# Recognizing a mixed polar and nonpolar surface: a nanobody against ThiS

The bacterial sulfur carrier protein ThiS presents a site where hydrocarbon side chains lie among acids, bases and exposed backbone groups. A binder must cover the nonpolar surface while offering partners to the polar groups it shields from water.

Target sequence: MTLTINGEKKSFEKTSLNIRNLLELLDLPLDHIAVELNRSIIPKSQFAETPLADEDVIEIVRFVGGGKSSPSGQLII

Starting nanobody: QVQLVEYGGGSVQAGGYLRLSCVASGSKIIIYLMGWYRQAPGKERELVASILLGFGTDYADSVKGRFTISRDNAKNTVYLQMNSLKPEDTAVYYCAAFIRFGRPYLYWGQGTQVTVSS

Co-folded model of the target and the binder:
Amino acid sequence: MTLTINGEKKSFEKTSLNIRNLLELLDLPLDHIAVELNRSIIPKSQFAETPLADEDVIEIVRFVGGGKSSPSGQLII
Amino acid sequence: QVQLVEYGGGSVQAGGYLRLSCVASGSKIIIYLMGWYRQAPGKERELVASILLGFGTDYADSVKGRFTISRDNAKNTVYLQMNSLKPEDTAVYYCAAFIRFGRPYLYWGQGTQVTVSS
């Protein structure tokens, strides 16, 4: 299936993914994270029960630990 | 224009409590994730707590059980209730948010000082 993630198209061999599977494939921790699927923000409690479809549009943002003098937030692009 | 403004910093004795608030302002904004960082002098800024639209909360181990993050979605405001304060909690506390105004972007407040004396 093909997904648009943070504005970039990505292809996956699997044809059956949910949000939790996607985050695992991307090696993203589940804490301090937000996922928007087709302009709807999905709570963490629903990640494993929210299926993904071909051509879905996803935005993923996560707070990360800080650095000296300024913290870094990370957008996954 | 998007702005984050922190309120509620101050000085307390150890064992005391404070409540911080952070107000996000701007027209036609969508807030994905809000949270608090802190930075003590000479130390790296560290993530303290985060909240997703009043649902999922996450905490640093050093504050679990003492700090509670909450949100008022109608006011685009996040709160950090800080109980059982310790001198090691002394820091500048920064509000941070991922906000969509076009594309998602990370915004920061100016910071508010919290001082815990023994």

All structures and binding changes here come from a model that scores predicted interfaces, and none is measured. Residues are numbered sequentially along each chain, without an antibody numbering scheme.

At the start, the nanobody's three binding loops (CDR1 to CDR3) and its framework surround target F63, while other loop residues reach target I41, V61, E36 and K44. Each mutant is made from the running best and compared with it.

## 1. L33I+S50T

Predicted binding is essentially unchanged, and the starting design stays. In CDR1, isoleucine keeps leucine's contacts with target I33, A34 and F63 and adds H32. In CDR2, threonine retains serine's hydroxyl, its hydrogen bond to target H32 and its contact with F63, so the local chemistry is much the same.

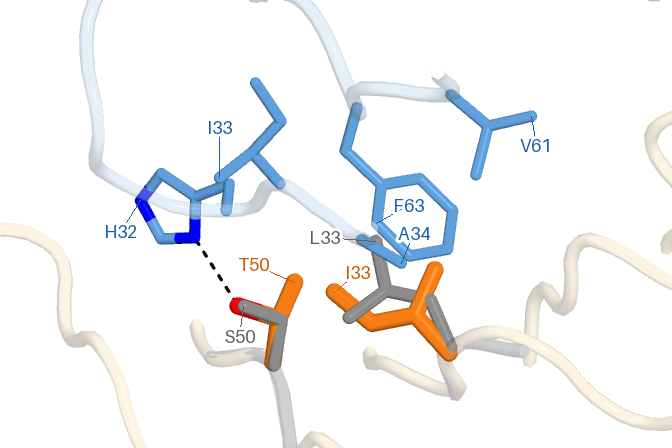
L33I+S50T beside target H32, I33, A34 and F63, with old side chains gray, new ones orange and the target blue, as in every close-up. Here and below, any dashes link polar atoms that lie close in one sampled model; some don't hold up in repeat predictions, and the text doesn't count them.

## 2. L33F+R100Q

This mutant is predicted to bind far worse, and the model cannot place it reliably. Phenylalanine may crowd the space leucine fills against target A34 and F63. Neutral glutamine cannot reproduce the salt bridge from R100, in CDR3, to target E36. Either could be responsible.

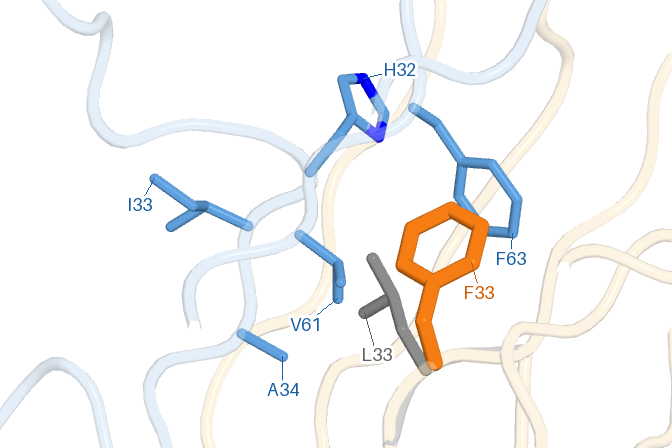
L33F overlaid on the earlier pose, near target I33, A34 and F63.

## 3. Y105S+L106M

The computed score scarcely moves, so neither CDR3 replacement is kept. Binder position 105 has no persistent contact with either side chain. Methionine, long and nonpolar like leucine, preserves the contact with target F63 and also reaches G73.

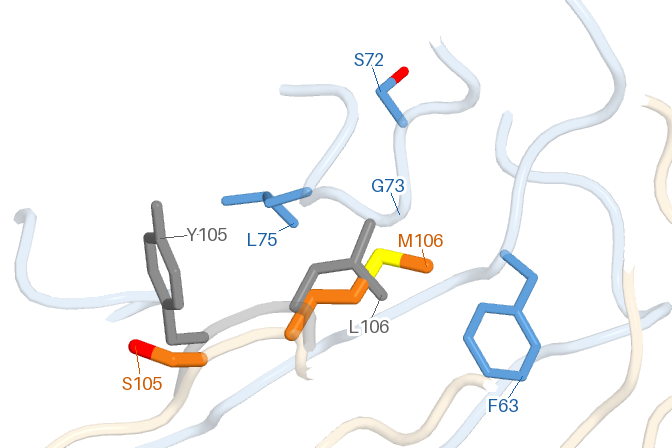
Y105S+L106M near target F63 and G73.

## 4. I31A+L106S

Predicted binding is much weaker, with no dependable pose. Binder I31 only grazes target I41, whereas L106 lies against F63. A small, polar serine would leave that ring less covered, although alanine might also unsettle CDR1.

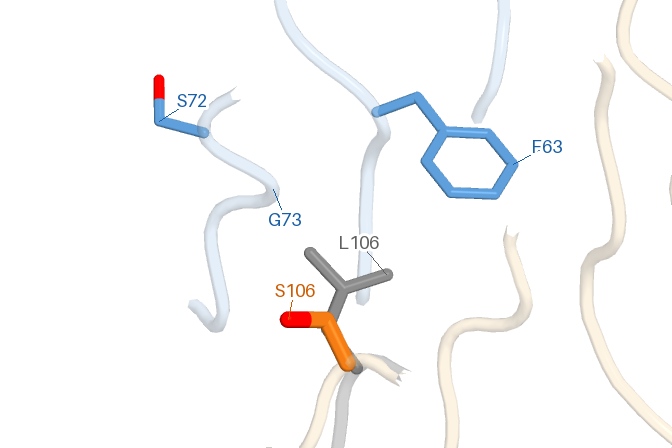
L106S superimposed on the earlier pose, with target F63, S72 and G73.

## 5. F98L+R100Y

The pair is inferior by the computed score. Binder F98 spreads across target V61, R62, F63 and L75, and the smaller leucine no longer reaches R62. Tyrosine at 100 rests on target E59 and gives up the E36 salt bridge. Reduced coverage and lost charge pairing are both plausible costs.

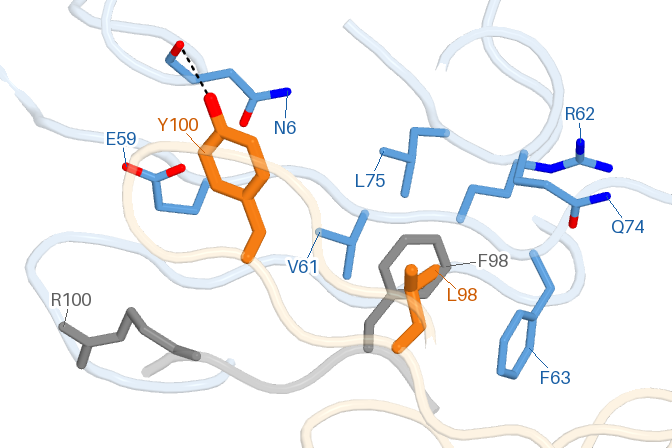
F98L+R100Y among target E59, V61, R62, F63 and L75.

## 6. Y32L+L33I

Predicted binding is stronger, and this mutant becomes the running best. Leucine at 32 abandons tyrosine's hydrogen bond to target E36 but keeps the nonpolar contacts with I41 and V61. Binder I33 again adds target H32, and framework E44 gains a hydrogen bond to the backbone of target K68. Since L33I makes little difference alongside S50T, Y32L may matter more, but it is never tested alone.

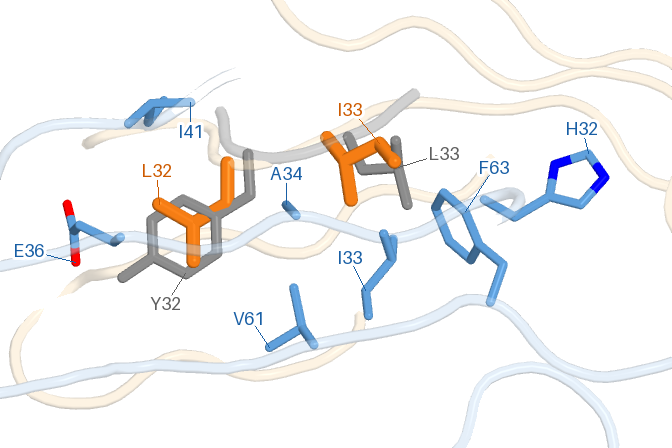
Y32L+L33I facing target H32, A34, E36, I41, V61 and F63.

## 7. A96N+R100S

The model predicts far worse binding and settles on no reliable arrangement. Binder A96 sits against target F63, where a larger, polar amide may fit poorly. Serine has neither the reach nor the charge that arginine brings to target E36.

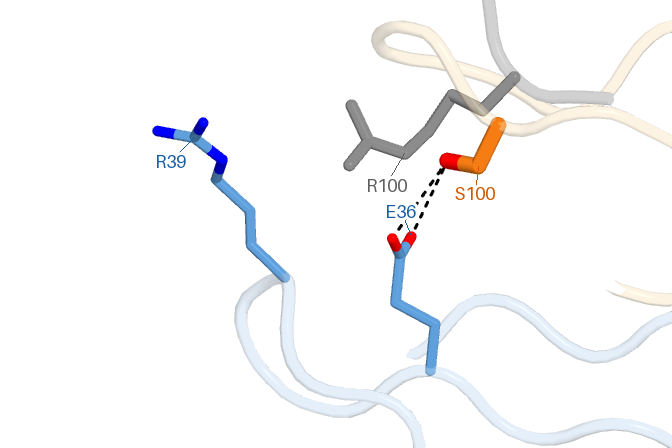
R100S beside target E36 and R39.

## 8. L32I+R100N

Here predicted binding weakens. Isoleucine at 32 keeps target I41 but trades V61 for the acidic E36, a poorer match for hydrocarbon, and binder I33 loses contact with target I33. Asparagine still hydrogen-bonds to E36, though without arginine's complementary charge.

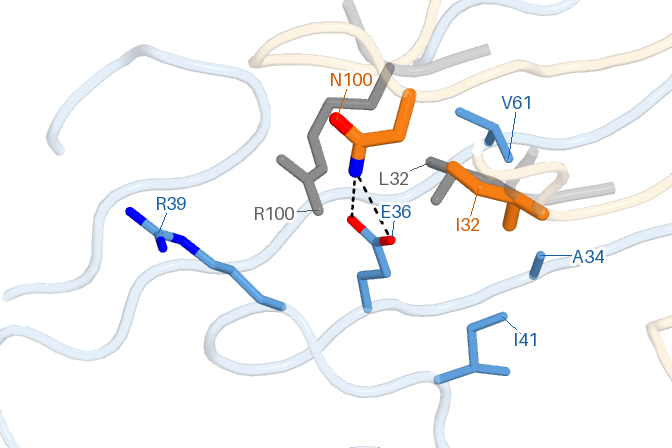
L32I+R100N near target E36, R39, I41 and V61.

## 9. L32H+R100Y

By the computed score this mutant is greatly inferior, and its pose is uncertain. Histidine puts a polar ring where leucine meets target I41 and V61, while tyrosine again removes the charge facing E36. The drop cannot be assigned to one of them.

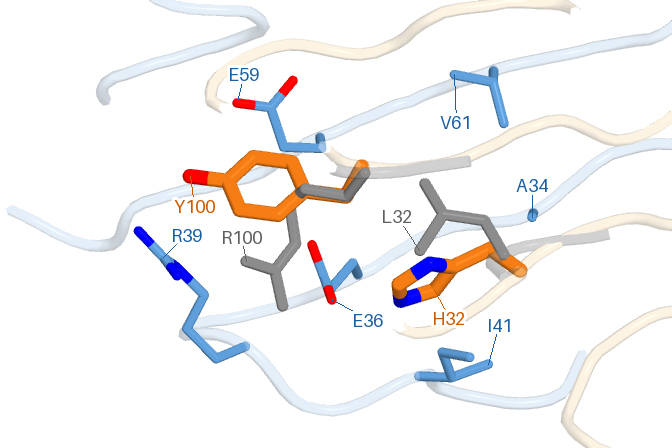
L32H+R100Y laid over the earlier pose, with target E36, R39, I41 and V61.

## 10. L32P+G35F

Predicted binding falls sharply, leaving no trustworthy complex. Proline constrains the CDR1 backbone and shortens the side chain facing target I41 and V61. Binder G35 lies at the edge of target F63, where there may be no room for another ring.

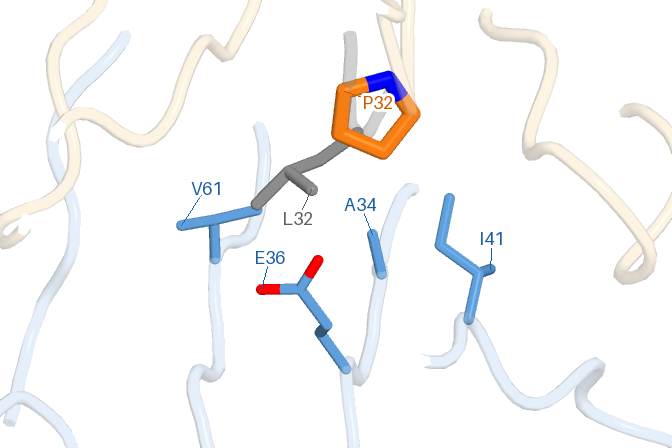
L32P mapped onto the earlier pose, near target I41 and V61.

## 11. G56N+T57A

This mutant is predicted to bind better and takes over as the running best. Neither original CDR2 residue holds a steady contact. The new asparagine hydrogen-bonds to the backbone of target K44, while alanine stays clear of the target. Binder Y37 also gains packing against target V64, and L53 against P43. The added hydrogen bond is a reasonable explanation, though T57A could help shape the loop.

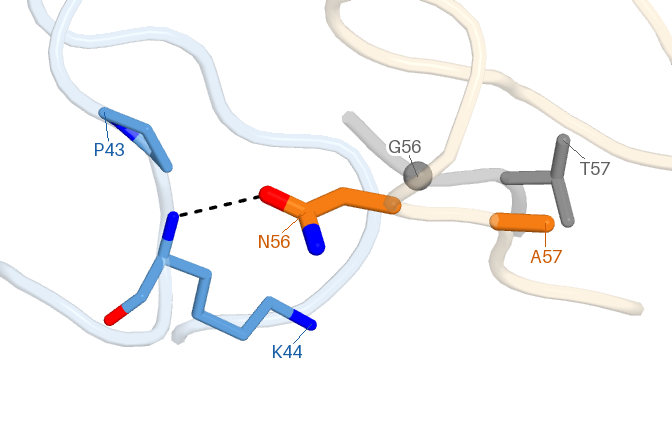
G56N+T57A alongside target P43 and K44.

## 12. L53S+L106V

Weaker binding is predicted. Serine at 53 lets go of target I41 and P43, and valine at 106 only brushes F63 and G73. Both side chains are shorter than leucine, so lost nonpolar coverage is the likely cause.

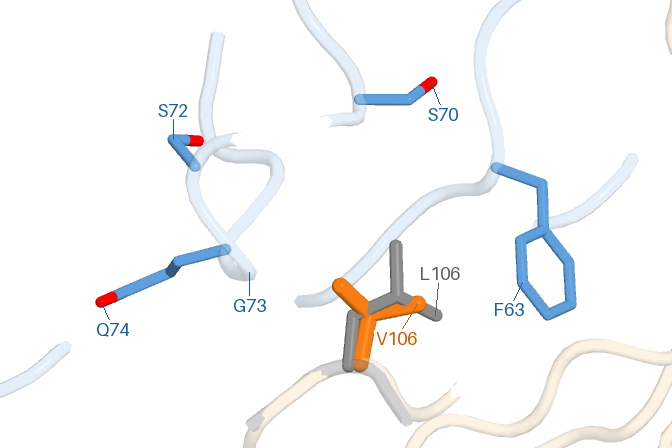
L106V next to target F63 and G73.

## 13. S50T+F98G

The mutant is predicted to bind much worse. Threonine preserves the contacts with target H32 and F63, as in mutant 1, which casts suspicion on F98G. Glycine barely meets target V61 and F63 and loses R62 and L75. Binder L32, L53 and N56 also lose contacts, suggesting that the ring helps seat the whole interface.

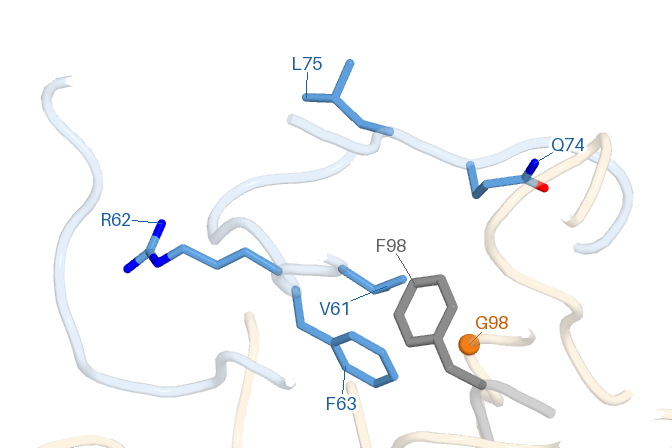
F98G opposite target V61, R62, F63 and L75.

## 14. I30R+L106V

This combination is far inferior by the computed score. In CDR1, arginine turns a marginal contact into a salt bridge with target E36, but valine at 106 keeps only G73 and loses F63. Binder Y37 and L53 shed packing contacts, and R103 loses its hydrogen bond to the backbone of target N6. The new ion pair and a gained contact between binder W108 and target P71 apparently do not compensate.

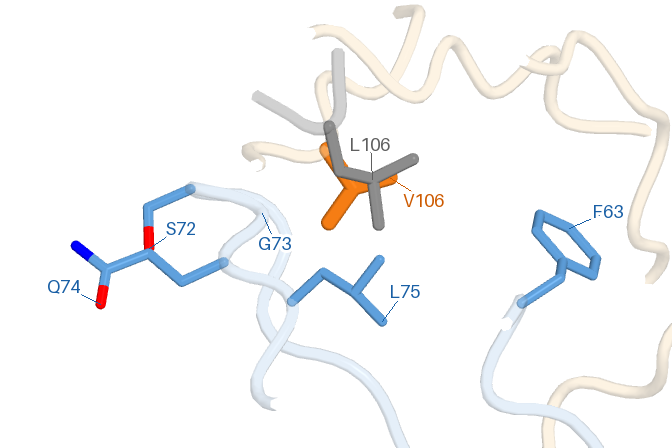
L106V with target F63, G73 and L75.

## 15. L53Y+F98V

Again, predicted binding is much weaker. Tyrosine at 53 holds target I41 but not P43, and valine at 98 keeps V61 and F63 without reaching R62 or L75. Binder Y37 and L106 lose target V64 and G73, respectively. Like leucine and glycine, valine seems too small to substitute for F98.

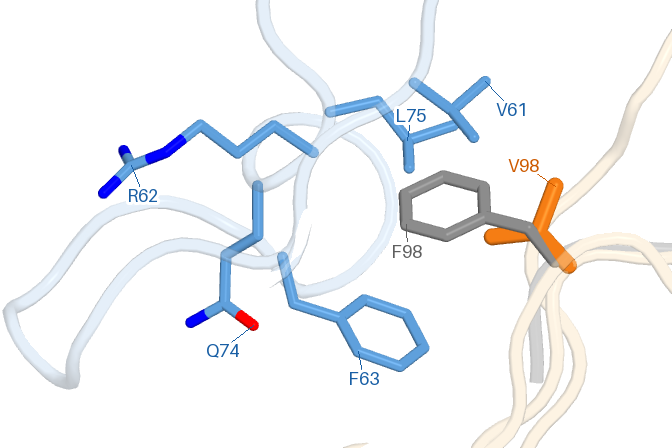
F98V facing target V61, R62, F63 and L75.

## 16. S50T+D58H

The prediction is for far worse binding, with no well-defined pose. In CDR2, D58 lies against target D31 and H32, hydrogen-bonds to the H32 backbone and forms a salt bridge with K44. Histidine lacks the negative charge for that bridge. With S50T tolerated in mutant 1, D58H is the likelier cause.

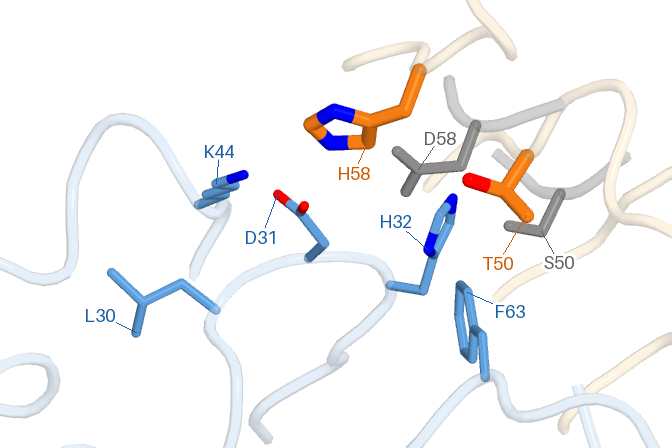
S50T+D58H around target D31, H32, K44 and F63.

## 17. L52I+P104M

These replacements are predicted to bind worse than the running best. In CDR2, isoleucine keeps target A34 but loses I41. In CDR3, methionine only skims target E59 and V61, which proline covers. Binder R103 also loses its salt bridge to E59 and its hydrogen bond to N6. These losses may outweigh a new bond from binder E44 to the backbone of target G67.

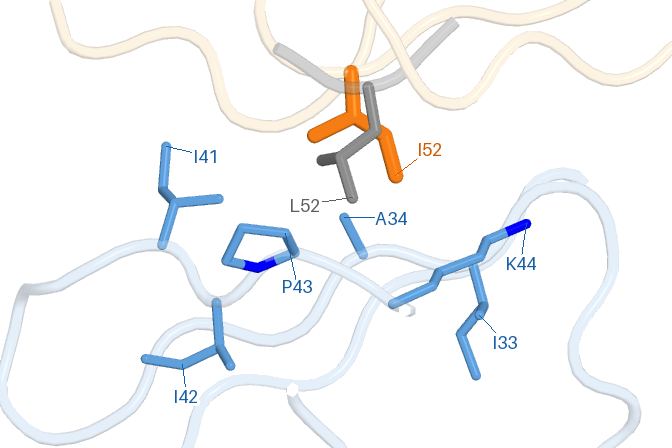
L52I near target A34, I41 and K44.

## 18. L52D+P104L

The pair is superior by the computed score and becomes the running best. Aspartate gives up leucine's packing on target A34 and I41 for a hydrogen bond to the K44 backbone, while leucine at 104 maintains contact with E59 and V61. Binder I30 and L32 settle against I41, although L32 leaves V61, and L53 and F55 leave P43. A polar anchor may suit position 52, but these mixed contact changes do not show which replacement brings the gain.

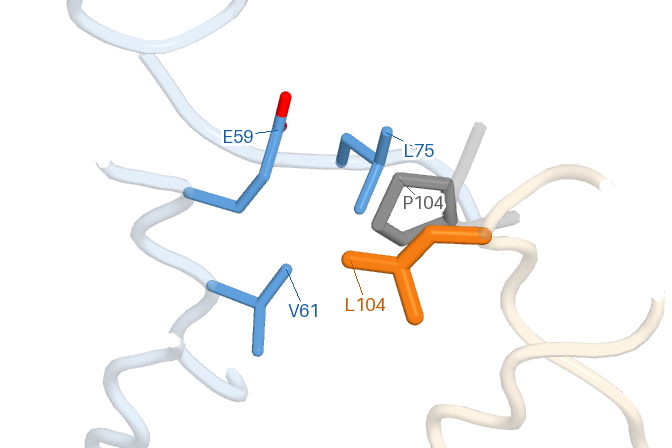
P104L against target E59, V61 and L75.

## 19. L53S+R100I

Predicted binding is weaker, and the running best stands. Serine retains only a glancing contact with target I41. Isoleucine hardly reaches target E36 and cannot pair with its charge. Escaping arginine's proximity to the like-charged target R39 and adding a contact from binder W108 to target S72 appear not to make up for these losses.

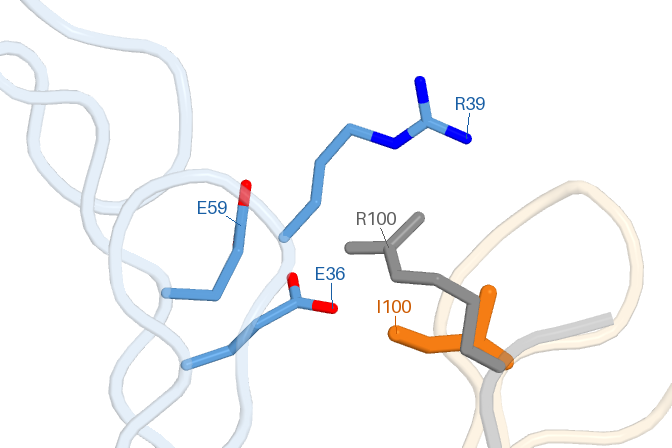
R100I near target E36, R39 and E59.

## What this site asks of a binder

The overall best is mutant 18, which carries Y32L+L33I+L52D+G56N+T57A+P104L. It has a confidently modelled interface and is predicted to bind far better than the starting nanobody.

Final nanobody: QVQLVEYGGGSVQAGGYLRLSCVASGSKIIILIMGWYRQAPGKERELVASIDLGFNADYADSVKGRFTISRDNAKNTVYLQMNSLKPEDTAVYYCAAFIRFGRLYLYWGQGTQVTVSS

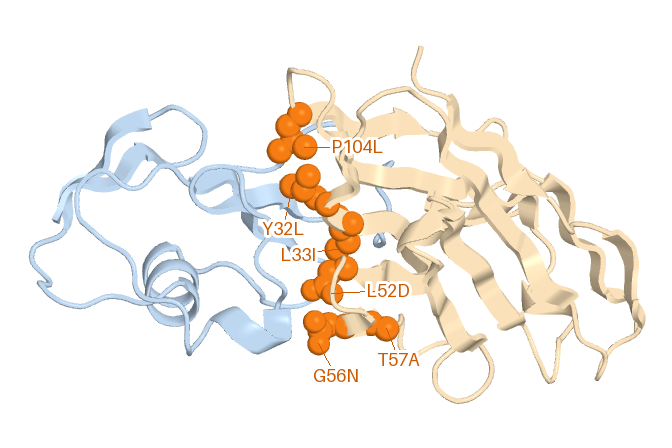
The final complex, with the target pale blue, the binder pale orange and the side chains that differ from the start as orange spheres.

The predictions favor close nonpolar coverage of target F63 and its neighbors. Binder F98 supplies a broad ring, position 106 suits a long leucine or methionine, and I33, Y37, L47 and A96 complete the enclosure. Aliphatic side chains at binder 30, 32 and 53 cover target I41, while L104 covers V61.

Around this core, the favored designs keep specific polar partners. Binder R100 pairs with target E36, D58 pairs with K44, and a small hydroxyl side chain at 50 bonds to H32. In the final complex, binder D52 bonds to the backbone of target K44, and N56 rests on K44 while bonding to S45.

The predictions argue against shrinking binder 98 or 106, putting serine at 53, adding bulk at 33, 35 or 96, and removing the charge at 58 or 100. Because every mutant carries paired replacements, these preferences are inferences, best supported where they recur, as at positions 98, 100 and 106.